# Editing a nanobody against a MurR/RpiR family regulator

The target was a MurR/RpiR family transcriptional regulator from Bacillota, possibly a single domain of the full protein. The site spanned several helices and their adjoining loops.

Target sequence: MQIIKTSVIENIKHNFEELFPAEKKTAQYILDHLEEVTLLNISQLAKKAHASEASIVRMAKHLGYNGFFQMRLLLSNDVA

Starting nanobody (VHH): EVQLVESGGGVVQPGGSLRLSCAASGFTSNILAMYWYRQAAGIERELIASIDDDGDTKYVDSVKGRFTISRDNSENTMYLQMNSLRAEDTGLYYCAADELGPGYYSLSYWGQGTLVTVSS

Predicted structure:
């Protein structure tokens, strides 16, 4: 039996309340638009989530990723 | 080269106050967030306060109401005002920062620490 590893989706849900307010905006947008987000660049995501690019990178760091690109790549694997 | 330099540590009696400073230099892009950690003898380093580039702050419960993190945008300096100090606050206090790196990832930096001793 294989234990499911923590996905980006689970990671966001597990850490949601620990995020700063600007980070929560992006985190919520991702949860609500999973497939769409895998196709967005950071500028598009920032605009749609009403957040700054800096806050998106900060959110990714606080979730344990090294930045936006790694987080989106792993999210793509989760929703594939 | 990025440098974080802490200052303001010292010896103080219980109930006293200290103000720590962290001077940041050498950053070439946005500082995403800055942090204060502390390390007491025999214990792992503990995050105690953070401030993001929007100015929002977070604290661990053990320091809420007693410590205040702040940042001076004009001098790129972060502060920790520590009031109502207790013996349990004794330790080495570290500044840390995350910088927005190339390719939209985060780079982390640490200072060397400043010692705070709370004893009568």
């Amino acid at each position: 039996m294989q234990i499911i590893k923590t996905s980006v989706i689970e990671n966001i849900k597990h850490n949601f309340e620990e995020l700063f307010p600007a980070e929560k905006k992006t985190a919520q947008y991702i949860l609500d638009h999973l497939e769409e987000v895998t196709l967005l660049n950071i500028s598009q995501l920032a605009k749609k989530a009403h957040a700054s690019e800096a806050s998106i990178v900060r959110m990714a760091k606080h979730l344990g990723y090294n930045g936006f690109f790694q987080m989106r790549l792993l999210l793509s694997n989760d929703v594939a | 080269e990025v440098q974080l330099v802490e200052s303001g540590g010292g010896v103080v009696q219980p109930g006293g106050s200290l103000r720590l400073s962290c001077a940041a230099s050498g950053f070439t892009s946005n500082i995403l967030a800055m942090y204060w950690y502390r390390q007491a003898a025999g214990i792992e380093r503990e995050l105690i306060a953070s401030i993001d580039d929007d100015g929002d702050t977070k604290y661990v419960d053990s320091v809420k109401g007693r410590f205040t993190i702040s940042r001076d945008n004009s001098e790129n300096t972060m502060y920790l005002q520590m009031n109502s100090l207790r013996a349990e606050d004794t330790g080495l206090y570290y500044c840390a920062a995350d910088e927005l790196g190339p390719g939209y990832y985060s780079l982390s930096y640490w200072g060397q620490g400043t010692l705070v001793t709370v004893s009568s």

Residues are numbered sequentially along each chain, without an antibody numbering scheme. The target offered basic side chains at R58 and K61, acidic ones at E18 and E53, polar groups at H62 and N66, and nonpolar surface around F20, V57 and F69. Binding was never measured, and every structure and outcome here was computed.

Each variant was compared with the parent sequence, the best design up to that point. Edits always refer to the nanobody.

## D54→E + Y105→R

The pair D54→E + Y105→R was expected to enhance affinity greatly. In CDR2, E54 kept the salt bridge that aspartate had made with target R58, and in CDR3, R105 lay against target N66 as tyrosine had. Glutamate's longer reach may have suited the bridge, but the unchanged contacts neither explained the gain nor assigned it to one edit. Both entered the parent sequence.

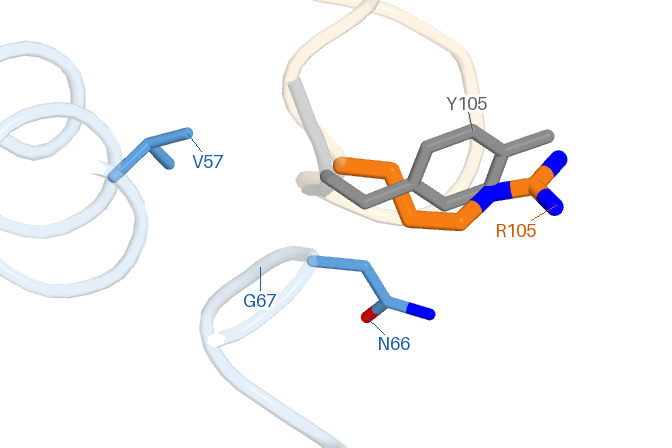
Y105→R near target V57, N66 and G67, with the old side chain in gray, the new one in orange and target residues in blue. The close-ups each come from a single predicted structure, whose polar contacts are dashed; the text follows the consensus of the predictions, so the two can differ.

## K58→R

K58→R in CDR2 gave a poorer predicted binder and was dropped. Lysine had rested against target E18, L19 and F20. Arginine still met E18 and F20 and donated hydrogen bonds to the backbone of E18 and L19, but binder Y104 lost its hydrogen bond to target E53. The local gain may have come at a cost elsewhere.

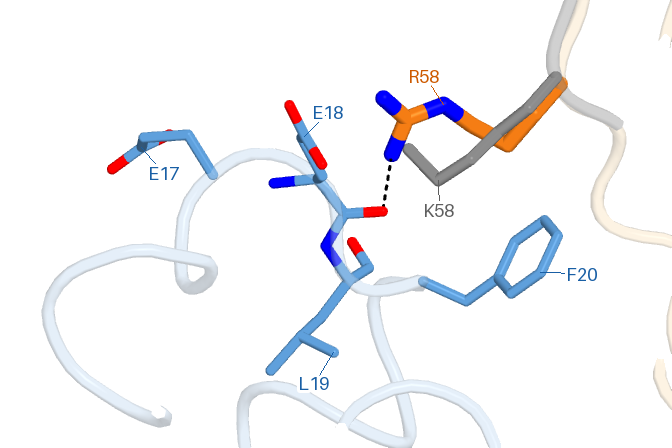
K58→R beside target E18, L19 and F20.

## D56→G

D56→G in CDR2 was expected to reduce affinity sharply, so aspartate stayed. It had packed against target F20 and P21, whereas glycine only grazed F20. Even a charged side chain can supply packing surface, and its removal, perhaps with added loop flexibility, probably explained the loss.

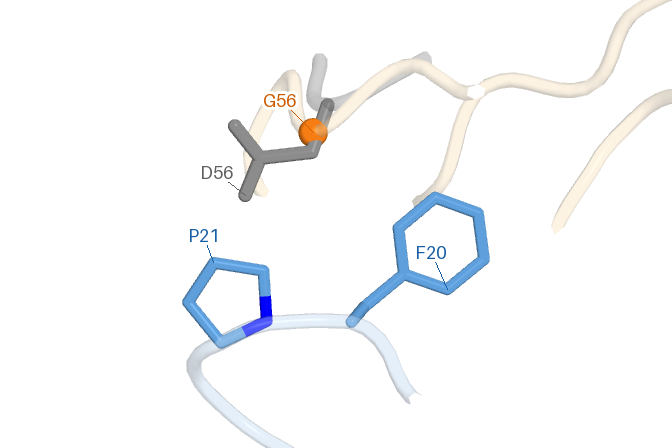
D56→G beside target F20 and P21.

## Y104→R

With Y104→R in CDR3, the nanobody was a far poorer predicted binder. Tyrosine had fitted against target I42, E53, V57 and F69, with a hydrogen bond to E53 and a main-chain bond to F68. The variant could not be placed reliably, leaving its contacts unknown. A flexible, charged side chain was plausibly a poor substitute for a ring on this largely nonpolar patch, and tyrosine was retained.

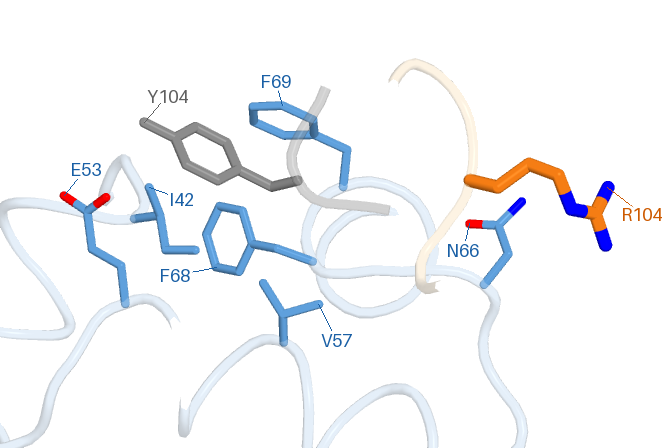
Y104→R, overlaid on the parent's pose, with target I42, E53, V57, F68 and F69.

## Y35→S + D52→W

Together, Y35→S + D52→W were expected to hurt badly, and neither was kept. Y35 in CDR1 had hydrogen-bonded to target H62. D52 in CDR2 had touched target F20 and formed a salt bridge with target R58, while lying near the like charge of target E23. No dependable binding mode emerged. Serine may have been too short or tryptophan too bulky, but the effects could not be separated.

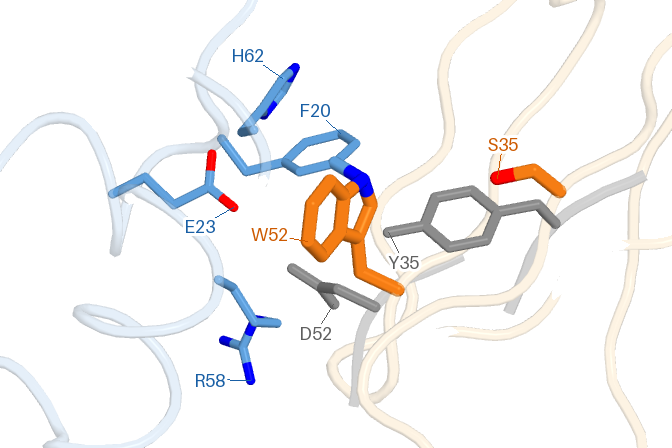
Y35→S + D52→W with target F20, E23, R58 and H62.

## D53→Y + S106→N

D53→Y + S106→N produced a much poorer predicted binder and was set aside. D53 in CDR2 had formed a salt bridge with target R58. S106 in CDR3 had lain against target K61, its backbone hydrogen-bonded to that of target N66. The variant's placement was uncertain, and the lost charge, the larger side chains or both could have been responsible.

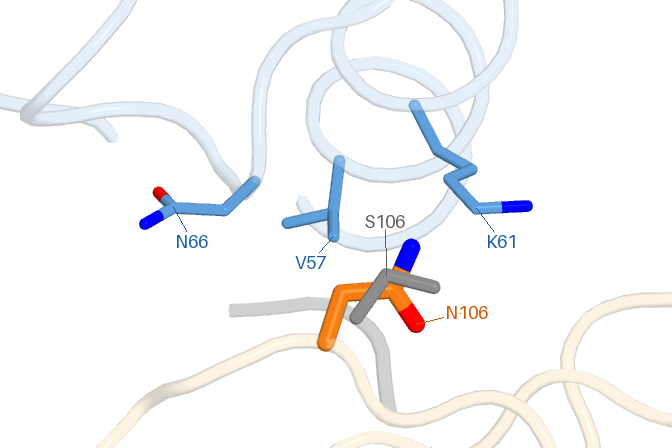
S106→N, superimposed on the parent's pose, near target V57, K61 and N66.

## D52→S

D52→S in CDR2 was expected to enhance affinity and joined the parent sequence. Serine preserved the packing against target F20 and R58, giving up a salt bridge to R58 but also removing a negative charge near target E23. Relief of that repulsion probably outweighed the lost bridge, especially with binder D53 and E54 still available to pair with the arginine.

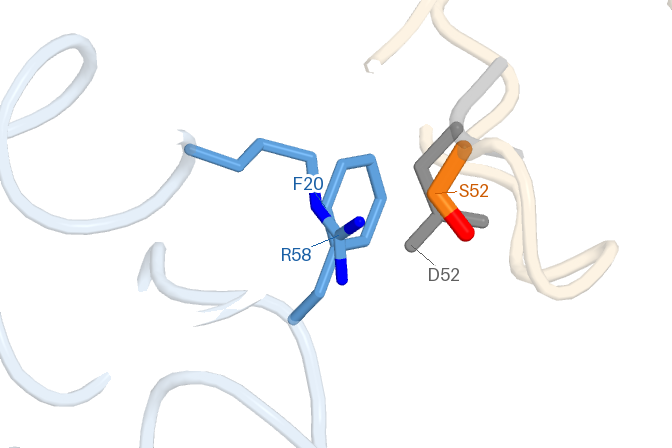
D52→S beside target F20 and R58.

## R105→E + S106→T

The CDR3 edits R105→E + S106→T were expected to hurt and were not carried forward. Position 105 still touched target N66, while threonine kept serine's contact with target K61 and its backbone bond to N66. These contacts did not reveal whether the charge reversal or the added branch mattered.

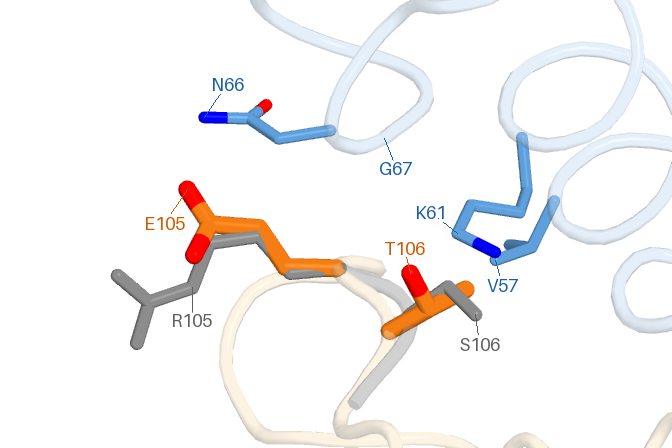
R105→E + S106→T near target V57, K61, N66 and G67.

## N30→I + G103→E

N30→I + G103→E made a better predicted binder, which became the parent sequence. In CDR1, position 30 only brushed target A54 before and after. In CDR3, glutamate packed against target F69, which glycine had scarcely reached. Its methylene groups may have supplied useful surface against the ring, although neither edit was tried alone.

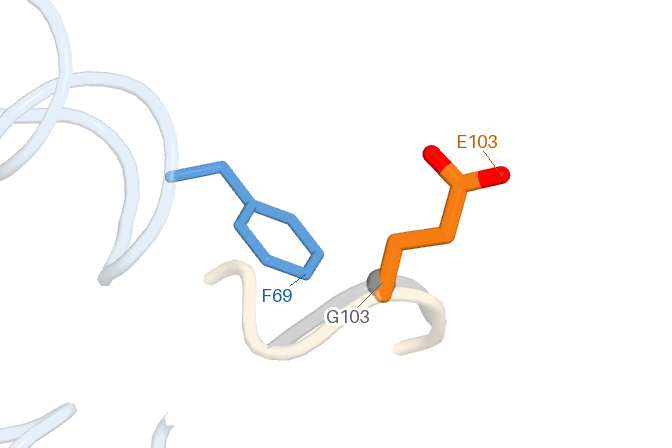
G103→E beside target F69.

## T57→E

T57→E in CDR2 left predicted affinity essentially unchanged. Both side chains made only glancing contact with target F20, suggesting that this position contributed little to the interface. The parent sequence kept threonine.

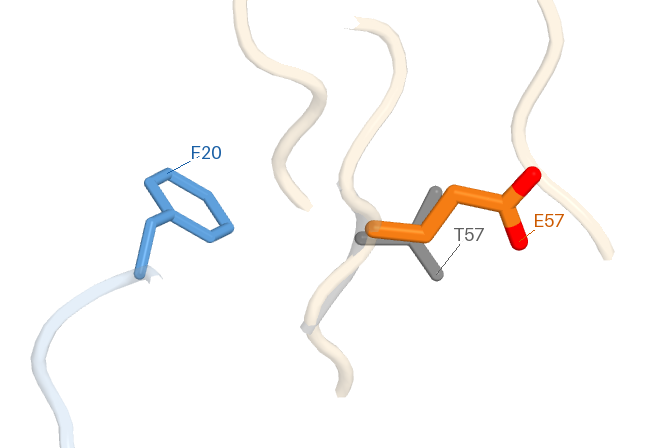
T57→E near target F20.

## Y104→V + S106→R

Combining Y104→V + S106→R in CDR3 was expected to reduce affinity severely, and both were discarded. Y104 had covered target I42, V57 and F69, and S106 had met target K61. Each had also bonded to the target's backbone. The new complex was too uncertain to interpret, but valine offers less surface than tyrosine, and arginine could have crowded or repelled target K61.

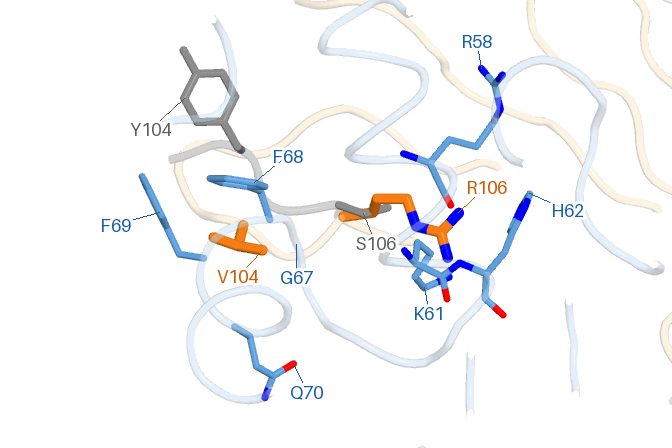
Y104→V + S106→R, laid onto the parent's pose, with target R58, K61, H62, F68 and F69.

## S106→Q

On its own, S106→Q yielded a far poorer predicted binder. Glutamine touched target K61 and N66 and hydrogen-bonded to the backbone of target Y65, while binder E54 gained a bond to target S52. However, the main-chain bond to target N66 disappeared. The longer side chain may have pushed CDR3 out of that pairing, and serine was kept.

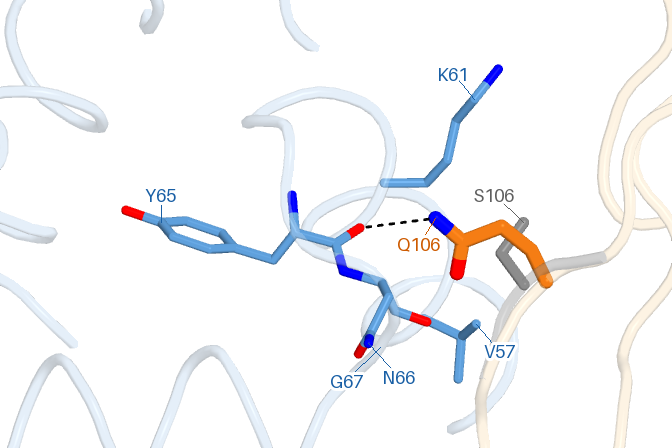
S106→Q among target K61, Y65, N66 and G67.

## S50→F

S50→F in CDR2 was expected to hurt greatly and was not adopted. Serine had hardly reached target F20, whereas phenylalanine packed against both F20 and H62. Meanwhile, binder L32 lost its contact with target R58, and binder D56 with target P21. The ring appeared to make room for itself by disturbing the existing fit.

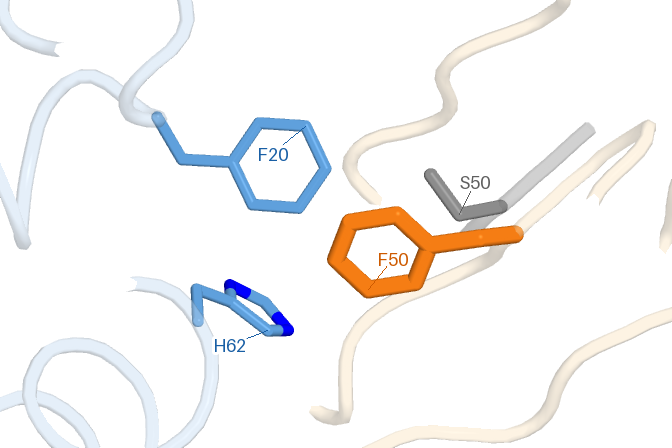
S50→F beside target F20 and H62.

## E54→F + L100→S

The variant E54→F + L100→S was a much poorer predicted binder, leaving the parent sequence unchanged. E54 in CDR2 had paired with target R58, and L100 in CDR3 had rested on target V57. No trustworthy pose was obtained. One edit removed a complementary charge and the other a hydrophobic side chain, so either could have contributed.

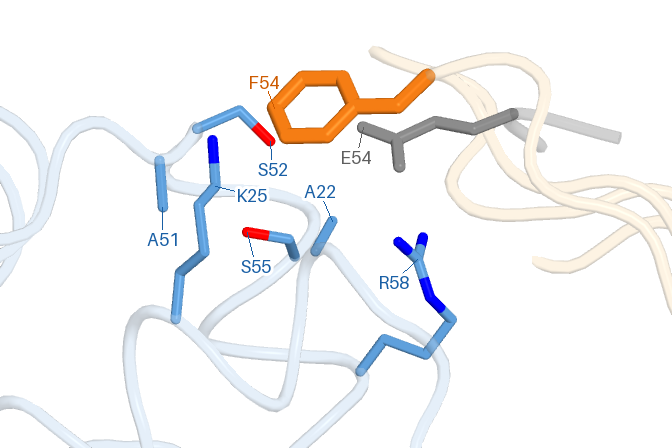
E54→F near target A22, K25, S52, S55 and R58.

## L32→I + S52→M

L32→I + S52→M was expected to reduce affinity and was passed over. In CDR1, isoleucine retained leucine's contacts with target A54, V57 and R58. In CDR2, methionine kept those with target F20 and R58 and also reached target H62. The contacts offered no clear explanation, though altered branching or extra bulk may have strained the fit.

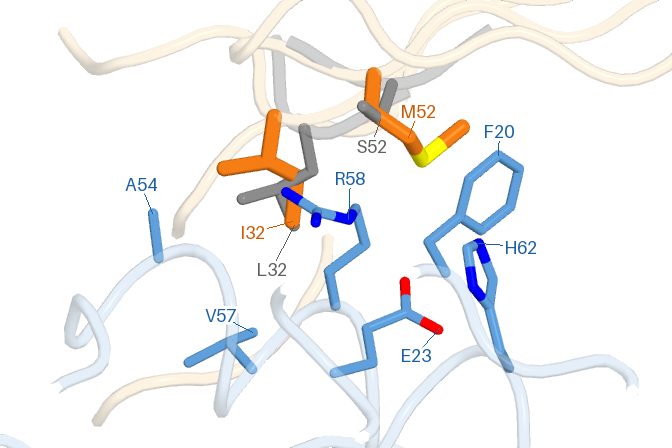
L32→I + S52→M with target F20, A54, V57, R58 and H62.

## S50→F + S52→N

The CDR2 pair S50→F + S52→N gave a far poorer predicted binder and was rejected. F50 packed against target F20, while position 52 lost that contact and kept only target R58. Binder L32 and D56 parted from target V57 and P21, respectively, and binder Y35 lost its hydrogen bond to target H62. Since S50→F had fared similarly alone, the ring may have sufficed to cause the loss.

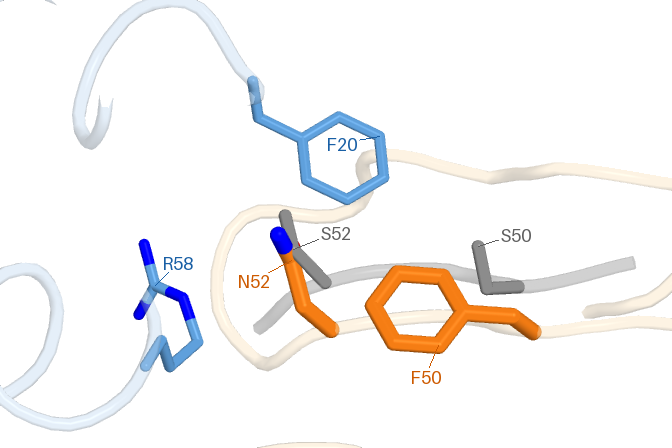
S50→F + S52→N beside target F20 and R58.

## L32→Y + T57→L

L32→Y + T57→L was expected to hurt severely, and neither edit was retained. In CDR1, tyrosine kept target V57 and R58 but lost A54, while position 57 in CDR2 still only skimmed target F20. Binder E54 gained a hydrogen bond to target S52, but binder Y35 lost its bond to target H62 and binder D98 no longer packed against target K61. Bulk at position 32 seemed the likelier cause, although it was not isolated.

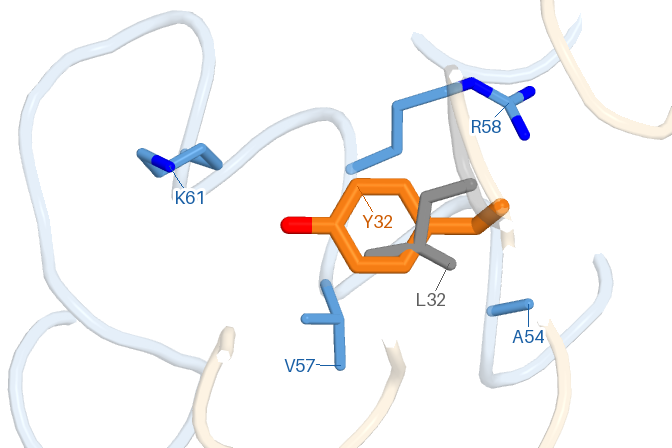
L32→Y near target A54, V57, R58 and K61.

## D98→E

D98→E in CDR3 was expected to reduce affinity greatly, so aspartate remained. Glutamate still touched target K61 but no longer formed the salt bridge. With the charge unchanged, the extra methylene probably put the carboxylate out of position.

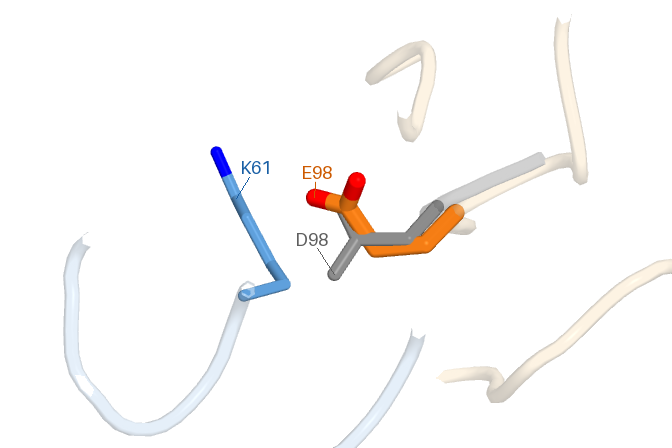
D98→E beside target K61.

## The final design and the target's preferences

The best design carried N30→I + D52→S + D54→E + G103→E + Y105→R. It was a far better predicted binder than the start, with a confidently modelled interface.

Final sequence: EVQLVESGGGVVQPGGSLRLSCAASGFTSIILAMYWYRQAAGIERELIASISDEGDTKYVDSVKGRFTISRDNSENTMYLQMNSLRAEDTGLYYCAADELGPEYRSLSYWGQGTLVTVSS

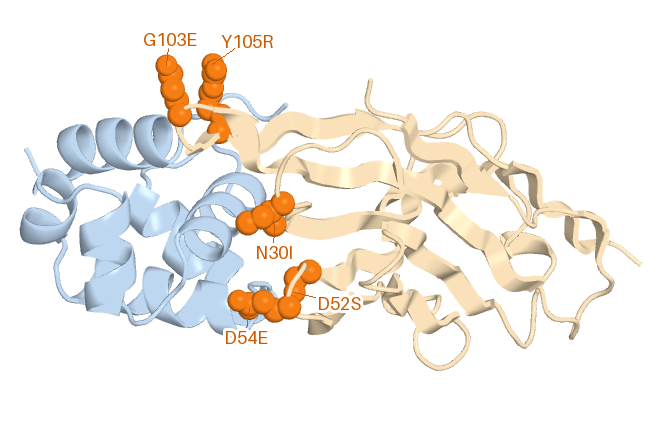
The final complex, with the target in pale blue, the nanobody in pale orange and side chains differing from the start as orange spheres.

The predictions favored carefully placed acids facing the target's basic residues: binder D53 and E54 at target R58, and the short aspartate of binder D98 at target K61. At binder position 52, close to target E23, they preferred a small, neutral serine.

Packing rested on an aromatic Y104 against target I42, V57 and F69, supported by aliphatic L32 and L100, with binder D56 and K58 around target F20. Binder Y35 supplied a hydrogen bond to target H62, and the small S106 allowed backbone pairing with target N66. Binder E54 with R105, and I30 with E103, were favored only as tested pairs.

The predictions argued against glycine at binder position 56, arginine at 58 or 104, a longer acid at 98, and added bulk at 50 or 106, where new contacts came at the expense of existing ones.